# Designing a minibinder against a Lactobacillaceae DUF3237 family protein

The target was a DUF3237 family protein from Lactobacillaceae.

Target sequence: MHNEFFLKMNIKLGEPLVIGQTDQGLFKVIPIIGGNFRGKLTGKVLAFGGDFNYRYDDCYSQAHARYILECEKECLYVDNTIDVDKNKSLLTHLHFTCDKNGKFGDFNYRTFLGKLVSGDKESVIIEVYEVKDNDK

Starting binder sequence: SKKRVIEEAKKIVEENGLELMANVDKYEGDSYDYWFNVLDKDGKTLAYIEIEIPDDEDISEEEVYDAVLAEFEEGFDAFLAEYNQ

Folding the sequences together gives this model.
């Protein structure tokens, strides 16, 4: 089993919408307002979706981002989740949902990992890798 | 500016009958990511070239231009060698 580079995404973030302190941490929704991606494919991140984020403290948080890519006039829905420990490598669970009859329908059945490689209040960079079986 | 090398790469790609999607993005942590997707007329990616340049005051704009263009040309020439065969 090995990982192959697939995409690099630059995702632009809007002003956080702070809901408030909960038993699960400080809850906020961070809008996704645009961006681009490149690599095996290229296109844009649509200005729709968000990161549904619980912050426990300076080191630990939980993020669940849901957003849409546009590529070759088709949309790919992204579900991307991570339990963050900022002292460790930041790998995410990333899945594409695509029209089964479209150009990217096989993505529904492929295995991807994300890696948060850079981020600030205005944007995040996520590298996407495809997990491949050595026999395939 | 940073866009001059992208304009030069675009010219080179278009002279070969292809299209280019390219840009430069700034990473948190002090670097710039130049990226180039070489496309056919239908927008399908045929080649991908990327170079990350430190945001270092000791590296001149001319040095960045030369380094990025050299990396682009190396990748594009390798792509063309296979594409034309």
């Amino acid at each position: 089993m090995h990982n192959e580079f697939f995409l690099k995404m630059n995702i632009k973030l809007g002003e956080p919408l702070v809901i408030g302190q909960t038993d699960q941490g400080l809850f906020k929704v961070i809008p996704i307002i645009g961006g681009n991606f490149r690599g095996k494919l290229t296109g844009k991140v649509l200005a729709f979706g968000g990161d549904f984020n619980y912050r426990y403290d300076d080191c630990y948080s939980q993020a669940h981002a849901r957003y849409i890519l546009e590529c070759e006039k088709e949309c790919l829905y992204v579900d991307n989740t991570i339990d963050v420990d900022k002292n460790k490598s930041l790998l995410t669970h990333l899945h594409f949902t695509c029209d089964k009859n479209g150009k990217f329908g096989d993505f529904n059945y492929r295995t991807f990992l994300g890696k948060l490689v850079s981020g600030d209040k205005e944007s995040v960079i996520i590298e996407v890798y495809e997990v491949k079986d050595n026999d395939k | 500016s940073k866009k001059r090398v992208i304009e030069e790469a675009k010219k080179i790609v278009e002279e070969n009958g292809l299209e280019l999607m390219a840009n430069v993005d700034k990473y948190e942590g002090d670097s710039y990511d130049y990226w180039f997707n070489v496309l056919d007329k239908d927008g399908k990616t045929l080649a991908y070239i990327e170079i990350e340049i430190p945001d270092d005051e000791d590296i001149s704009e001319e040095e960045v231009y030369d380094a990025v263009l050299a990396e682009f040309e190396e990748g594009f020439d390798a792509f063309l060698a296979e594409y034309n065969q």

Every structure and binding effect described here was computed, not measured.

## Candidate 1

Changing the binder's Asp25 to Met and Glu28 to Ile sharply decreased predicted affinity. Asp25, on the first strand, had hydrogen-bonded to the target's Asn10 and formed a salt bridge with its Arg38. Glu28, in the following loop, had made backbone hydrogen bonds with target Ser118 and Gly119. Hydrophobic side chains may suit these polar sites poorly, but the variant could not be placed reliably.

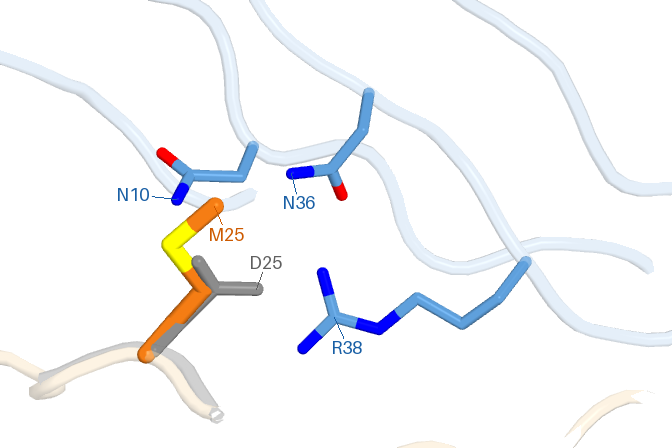
Asp25 to Met, overlaid on the parent pose near target Asn10, Asn36 and Arg38, with the old side chain gray, the new one orange and target residues blue. In every panel, a dashed line is a polar contact in that particular model; the text counts only contacts that most of the models share.

## Candidate 2

With Glu28 to Leu and Glu50 to Asp, the binder came out far behind in the prediction. Glu50, on the third strand, had formed a salt bridge with target Lys8, which the shorter aspartate might struggle to reach. No dependable pose emerged, and the loop edit could equally have been responsible.

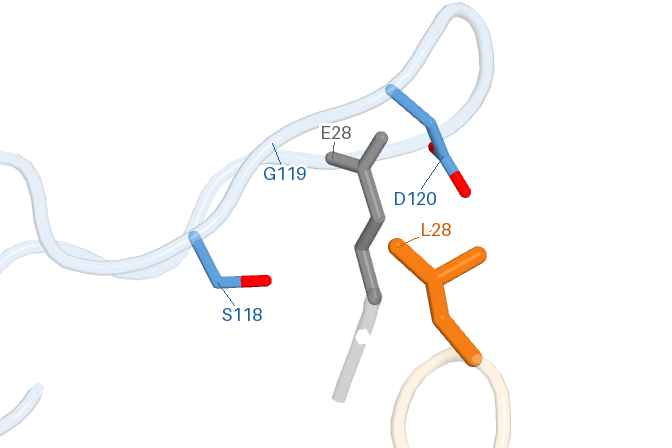
Glu28 to Leu, overlaid on the parent pose near target Ser118, Gly119 and Asp120.

## Candidate 3

The calculation strongly disfavored Asp25 to Tyr combined with Tyr27 to Met. Tyr27, on the first strand, had hydrogen-bonded to target Lys8 and rested against that residue and Ile125. Tyrosine at binder position 25 added bulk and removed the charge facing target Arg38. The pose was too uncertain to show which change mattered.

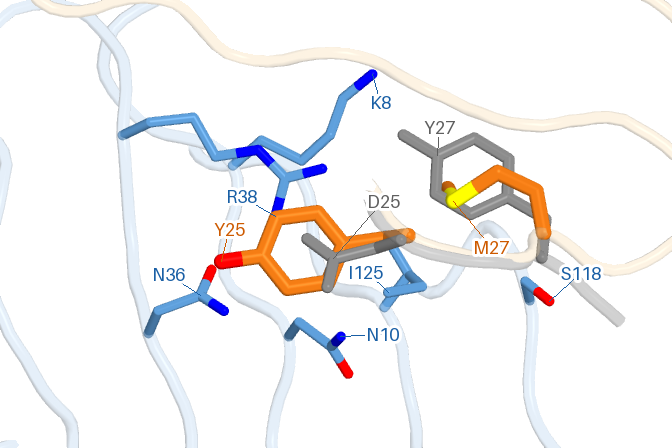
Asp25 to Tyr and Tyr27 to Met, overlaid on the parent pose near target Lys8, Asn10, Arg38 and Ile125.

## Candidate 4

Glu28 to Asn increased predicted affinity. The asparagine lay against target Ser118, although the loop's earlier hydrogen bonds disappeared, as did the one from binder Tyr27 to target Lys8. Those losses do not explain a gain, but a short, neutral, polar side chain may fit this loop better. This candidate became the parent sequence.

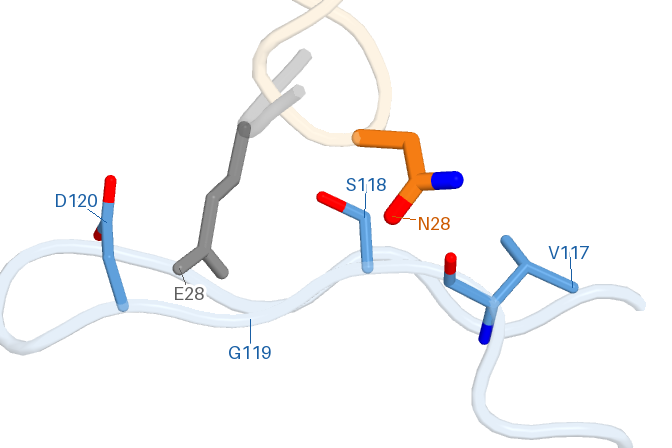
Glu28 to Asn beside target Val117, Ser118, Gly119 and Asp120.

## Candidate 5

Asn28 to Leu together with Tyr48 to Phe fell far behind the parent sequence in the prediction. Leucine only grazed target Ser118 and Gly119, while phenylalanine, on the third strand, kept the tyrosine's contacts with target Phe5, Arg38 and Gly39. The looser loop contact was a plausible cause, though the missing hydroxyl could also have mattered.

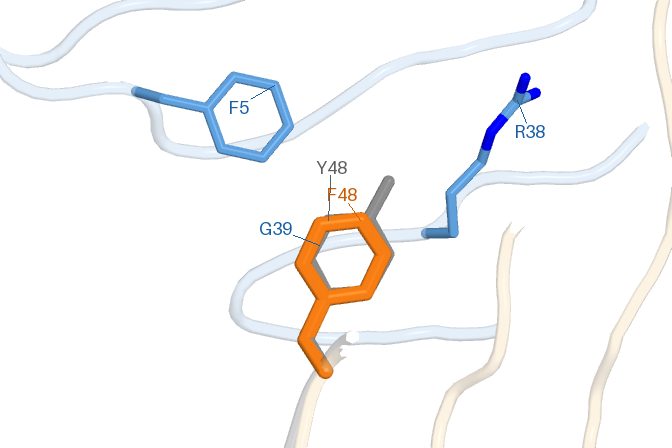
Tyr48 to Phe beside target Phe5, Arg38 and Gly39.

## Candidate 6

Asn37 to Ser and Asp66 to Ser were jointly favored by the calculation. On the second strand, Asn37 had hydrogen-bonded to the backbone of target Gly39 and touched Thr42. Serine kept the Thr42 contact and hydrogen-bonded to that residue instead. Binder Met21, Trp35 and Leu39 gained contacts with target Gly43, Asn36 and Thr42 respectively, while binder Thr45 left target Lys40.

The smaller side chain may have let the surfaces settle closer. Binder position 66, on the second helix, made no lasting target contact, but its contribution was not isolated. Both edits entered the parent sequence.

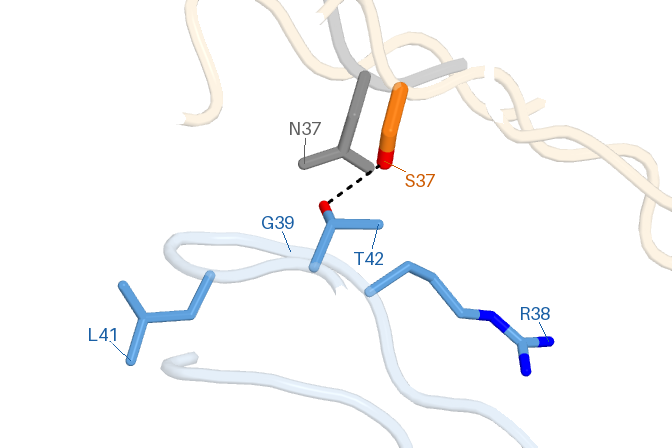
Asn37 to Ser beside target Arg38, Gly39, Leu41 and Thr42.

## Candidate 7

Predicted affinity decreased steeply with Met21 to Gln and Leu39 to Ala. These hydrophobic residues, on the first and second strands, had both leaned on target Thr42, with Met21 also covering Gly43. Making one polar and shortening the other probably weakened that patch, although the variant had no trustworthy pose.

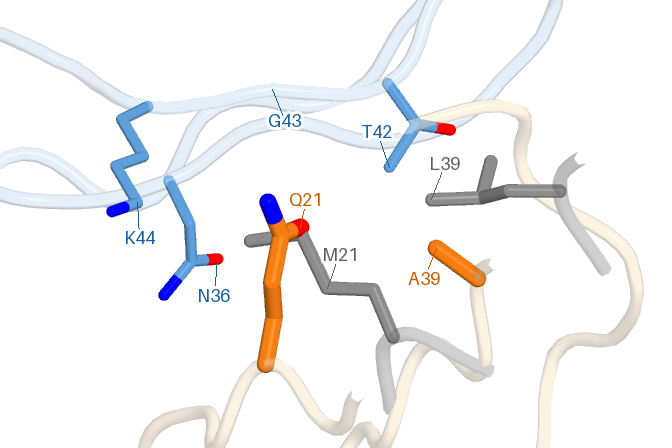
Met21 to Gln and Leu39 to Ala near target Asn36, Thr42, Gly43 and Lys44.

## Candidate 8

Leu39 to Arg on its own was strongly disfavored by the calculation. Arginine still touched target Thr42, so the contacts did not account for the drop. A positive charge may be unwelcome near this lysine-bearing stretch of the target.

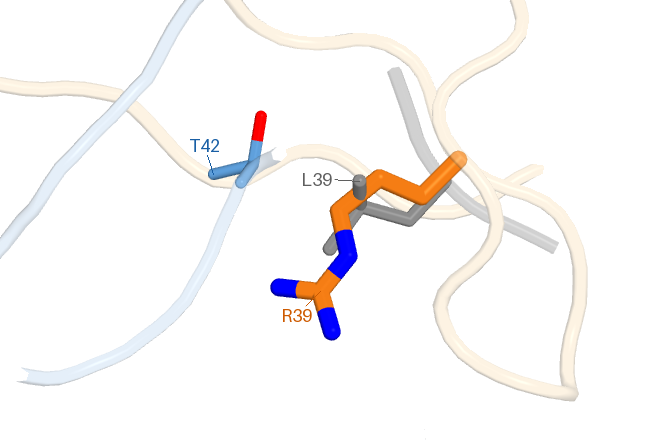
Leu39 to Arg beside target Thr42.

## Candidate 9

Asp42 to Asn left predicted affinity essentially unchanged. Either residue, in this binder loop, only brushed target Glu72, suggesting that the charge mattered little. Binder Asn28 gained a hydrogen bond to the backbone of target Gly119 without evident benefit, and the edit was not kept.

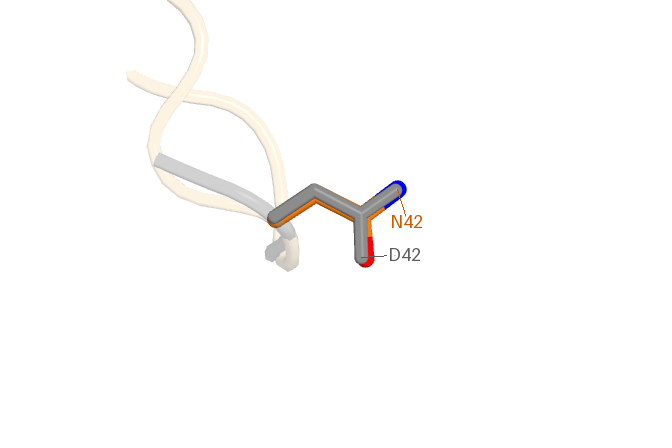
Asp42 to Asn, with no target residue near enough to be drawn.

## Candidate 10

The pairing of Asn28 to Leu and Asp33 to Val came out far behind in the prediction. Leucine stayed against target Ser118, but the backbone hydrogen bond that Asn28 made there in the current parent sequence was gone. On the second strand, valine gave up Asp33's salt bridges with target Lys8 and Arg38 and made no stable contact. Either loss could have been costly.

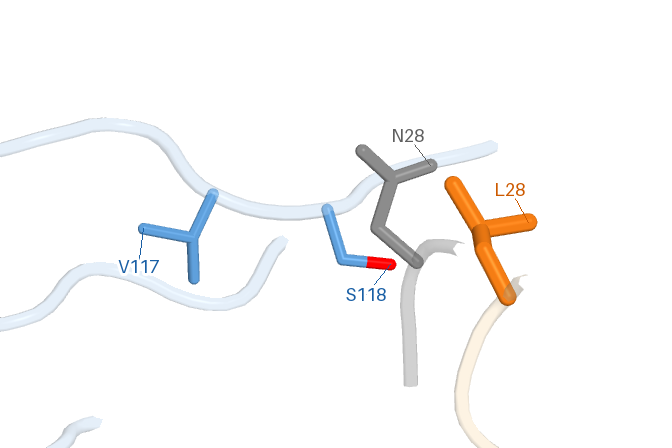
Asn28 to Leu beside target Val117 and Ser118.

## Candidate 11

Thr45 to Asn produced a large decrease in predicted affinity. In the parent sequence, this loop threonine hydrogen-bonded to both the backbone and side chain of target Thr42. Asparagine bonded to the backbone of target Gly39 instead, and a salt bridge appeared between binder Asp42 and target Lys73. These apparently could not replace the hold of a short hydroxyl side chain on target Thr42.

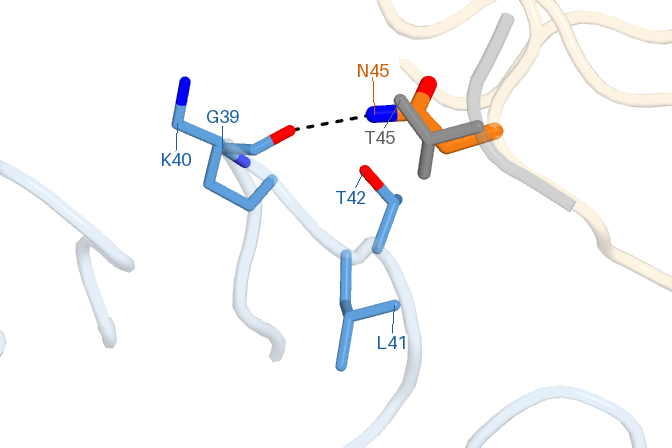
Thr45 to Asn beside target Gly39, Lys40, Leu41 and Thr42.

## Candidate 12

The calculation placed Asp25 to Asn far behind the parent sequence. Asparagine kept the hydrogen bond to target Asn10 and added one to Asn36, but lost the salt bridge with Arg38. Binder Asp33 lost its bridge to that arginine too. Since aspartate and asparagine are close in size, the negative charge was probably what counted, in keeping with candidates 1 and 3.

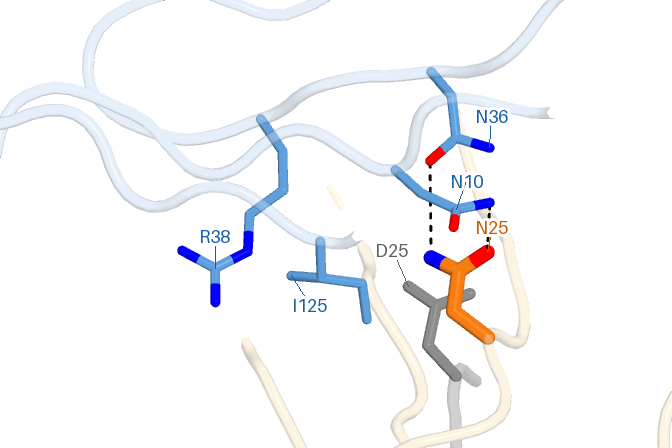
Asp25 to Asn beside target Asn10, Asn36, Arg38 and Ile125.

## Candidate 13

Tyr27 to Met with Gly75 to Ala came out ahead in the prediction. By now, Tyr27 touched target Lys8, Val117 and Ile125 and hydrogen-bonded to Glu127. Methionine retained only the hydrophobic Ile125 contact, while binder Asn28 gained a further hydrogen bond to target Ser118.

The flexible methionine may have let the loop seat better, or alanine, which made no lasting target contact, may have stabilized the second helix. Both were carried into the parent sequence. The result also pointed to Asp25 to Tyr as the likelier problem in candidate 3.

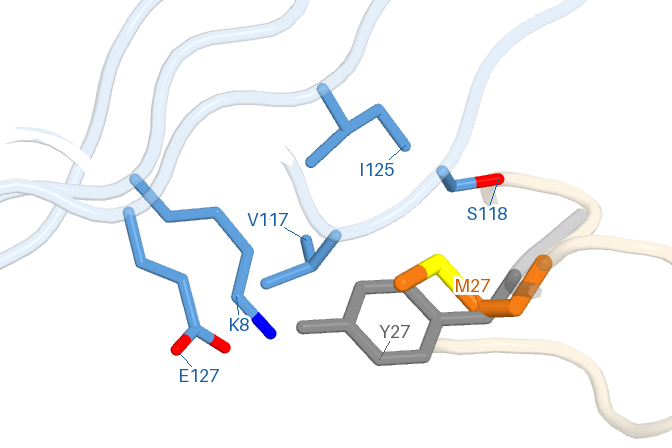
Tyr27 to Met beside target Lys8, Val117, Ser118, Ile125 and Glu127.

## Candidate 14

Asn28 to Gln plus Trp35 to Gln greatly decreased predicted affinity. Asn28 had hydrogen-bonded to target Ser118, and Trp35, on the second strand, had lain against target Asn36 and Arg38. The edits lengthened the loop residue and removed a broad ring suited to contacting arginine. Without a credible pose, their effects could not be separated.

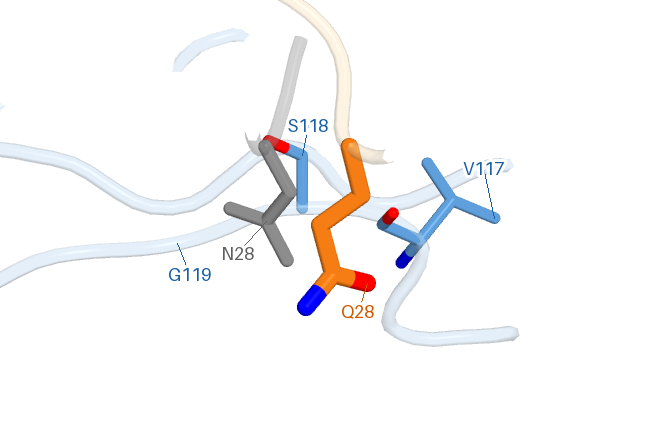
Asn28 to Gln, overlaid on the parent pose near target Val117, Ser118 and Gly119.

## Candidate 15

The combination of Asn28 to Met and Tyr48 to Phe was disfavored by the calculation. Methionine touched target Val117 and Ser118 but lost the hydrogen bonds to the serine. Phenylalanine stayed on target Arg38 and Gly39 but no longer reached Phe5. Both changes plausibly contributed.

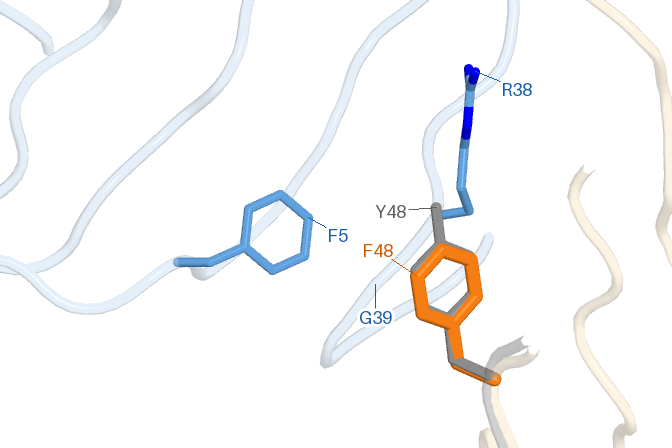
Tyr48 to Phe beside target Phe5, Arg38 and Gly39.

## Candidate 16

Predicted affinity decreased with Met21 to Glu and Ser37 to Ala. Glutamate formed a salt bridge with target Lys44 and stayed against Thr42, but gave up methionine's contact with Gly43. Alanine touched target Thr42 without serine's hydrogen bond. The new charge pair seemingly did not repay these losses.

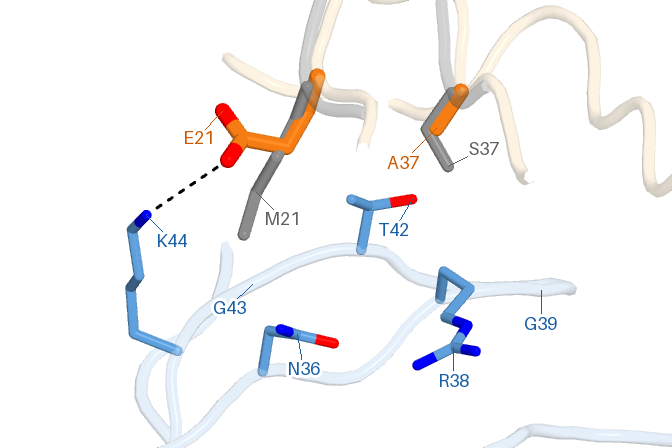
Met21 to Glu and Ser37 to Ala near target Gly39, Thr42, Gly43 and Lys44.

## Candidate 17

Trp35 to Gln alongside Asp42 to His came out far behind in the prediction. The modelled placement was unreliable. Binder Asp42 had hardly reached target Glu72 and had tolerated asparagine, so losing the tryptophan's contact with target Asn36 and Arg38 was the likelier cause, though histidine was never tested alone.

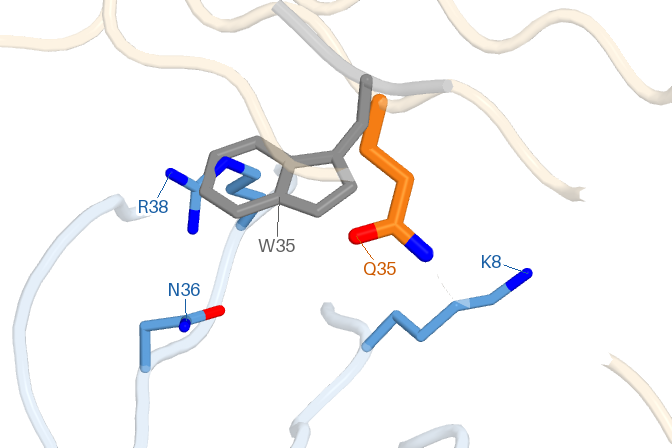
Trp35 to Gln near target Lys8, Asn36 and Arg38.

## The final design

Candidate 13 was the best overall, with a confidently modelled interface and much higher predicted affinity than the start. It carried Tyr27 to Met, Glu28 to Asn, Asn37 to Ser, Asp66 to Ser and Gly75 to Ala.

Final binder sequence: SKKRVIEEAKKIVEENGLELMANVDKMNGDSYDYWFSVLDKDGKTLAYIEIEIPDDEDISEEEVYSAVLAEFEEAFDAFLAEYNQ

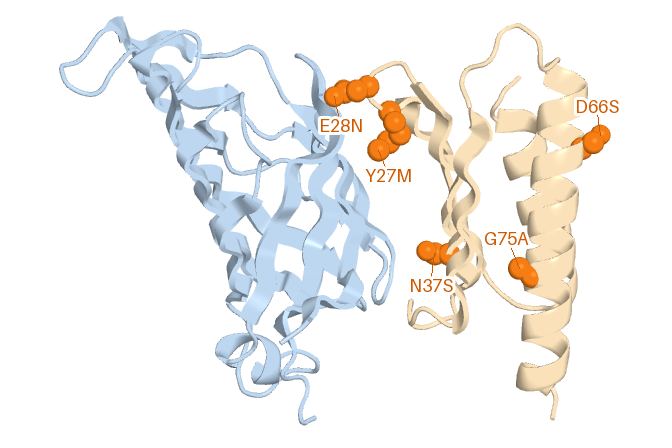
The final complex, with the target pale blue, the binder pale orange and side chains that differ from the start as orange spheres.

## What this target wants from a binder

The predictions favored acidic residues facing the target's Lys8 and Arg38, supplied by binder Asp25, Asp33 and Glu50. The evidence was clearest at position 25, where even asparagine was strongly disfavored. Binder Trp35 and Tyr48 added aromatic contact around target Arg38, and every variant replacing either fell behind, though always with a second edit.

Around target Thr42, the calculation favored small hydroxyl side chains at binder positions 37 and 45, accompanied by hydrophobic Met21 and Leu39. Arginine at 39 and asparagine at 45 each carried a large predicted cost.

Near target Ser118, asparagine was preferred at binder position 28, with methionine at 27 accommodated against target Ile125. Hydrophobic or longer residues at 28 appeared only in disfavored pairs, so the predictions argue more tentatively for avoiding them.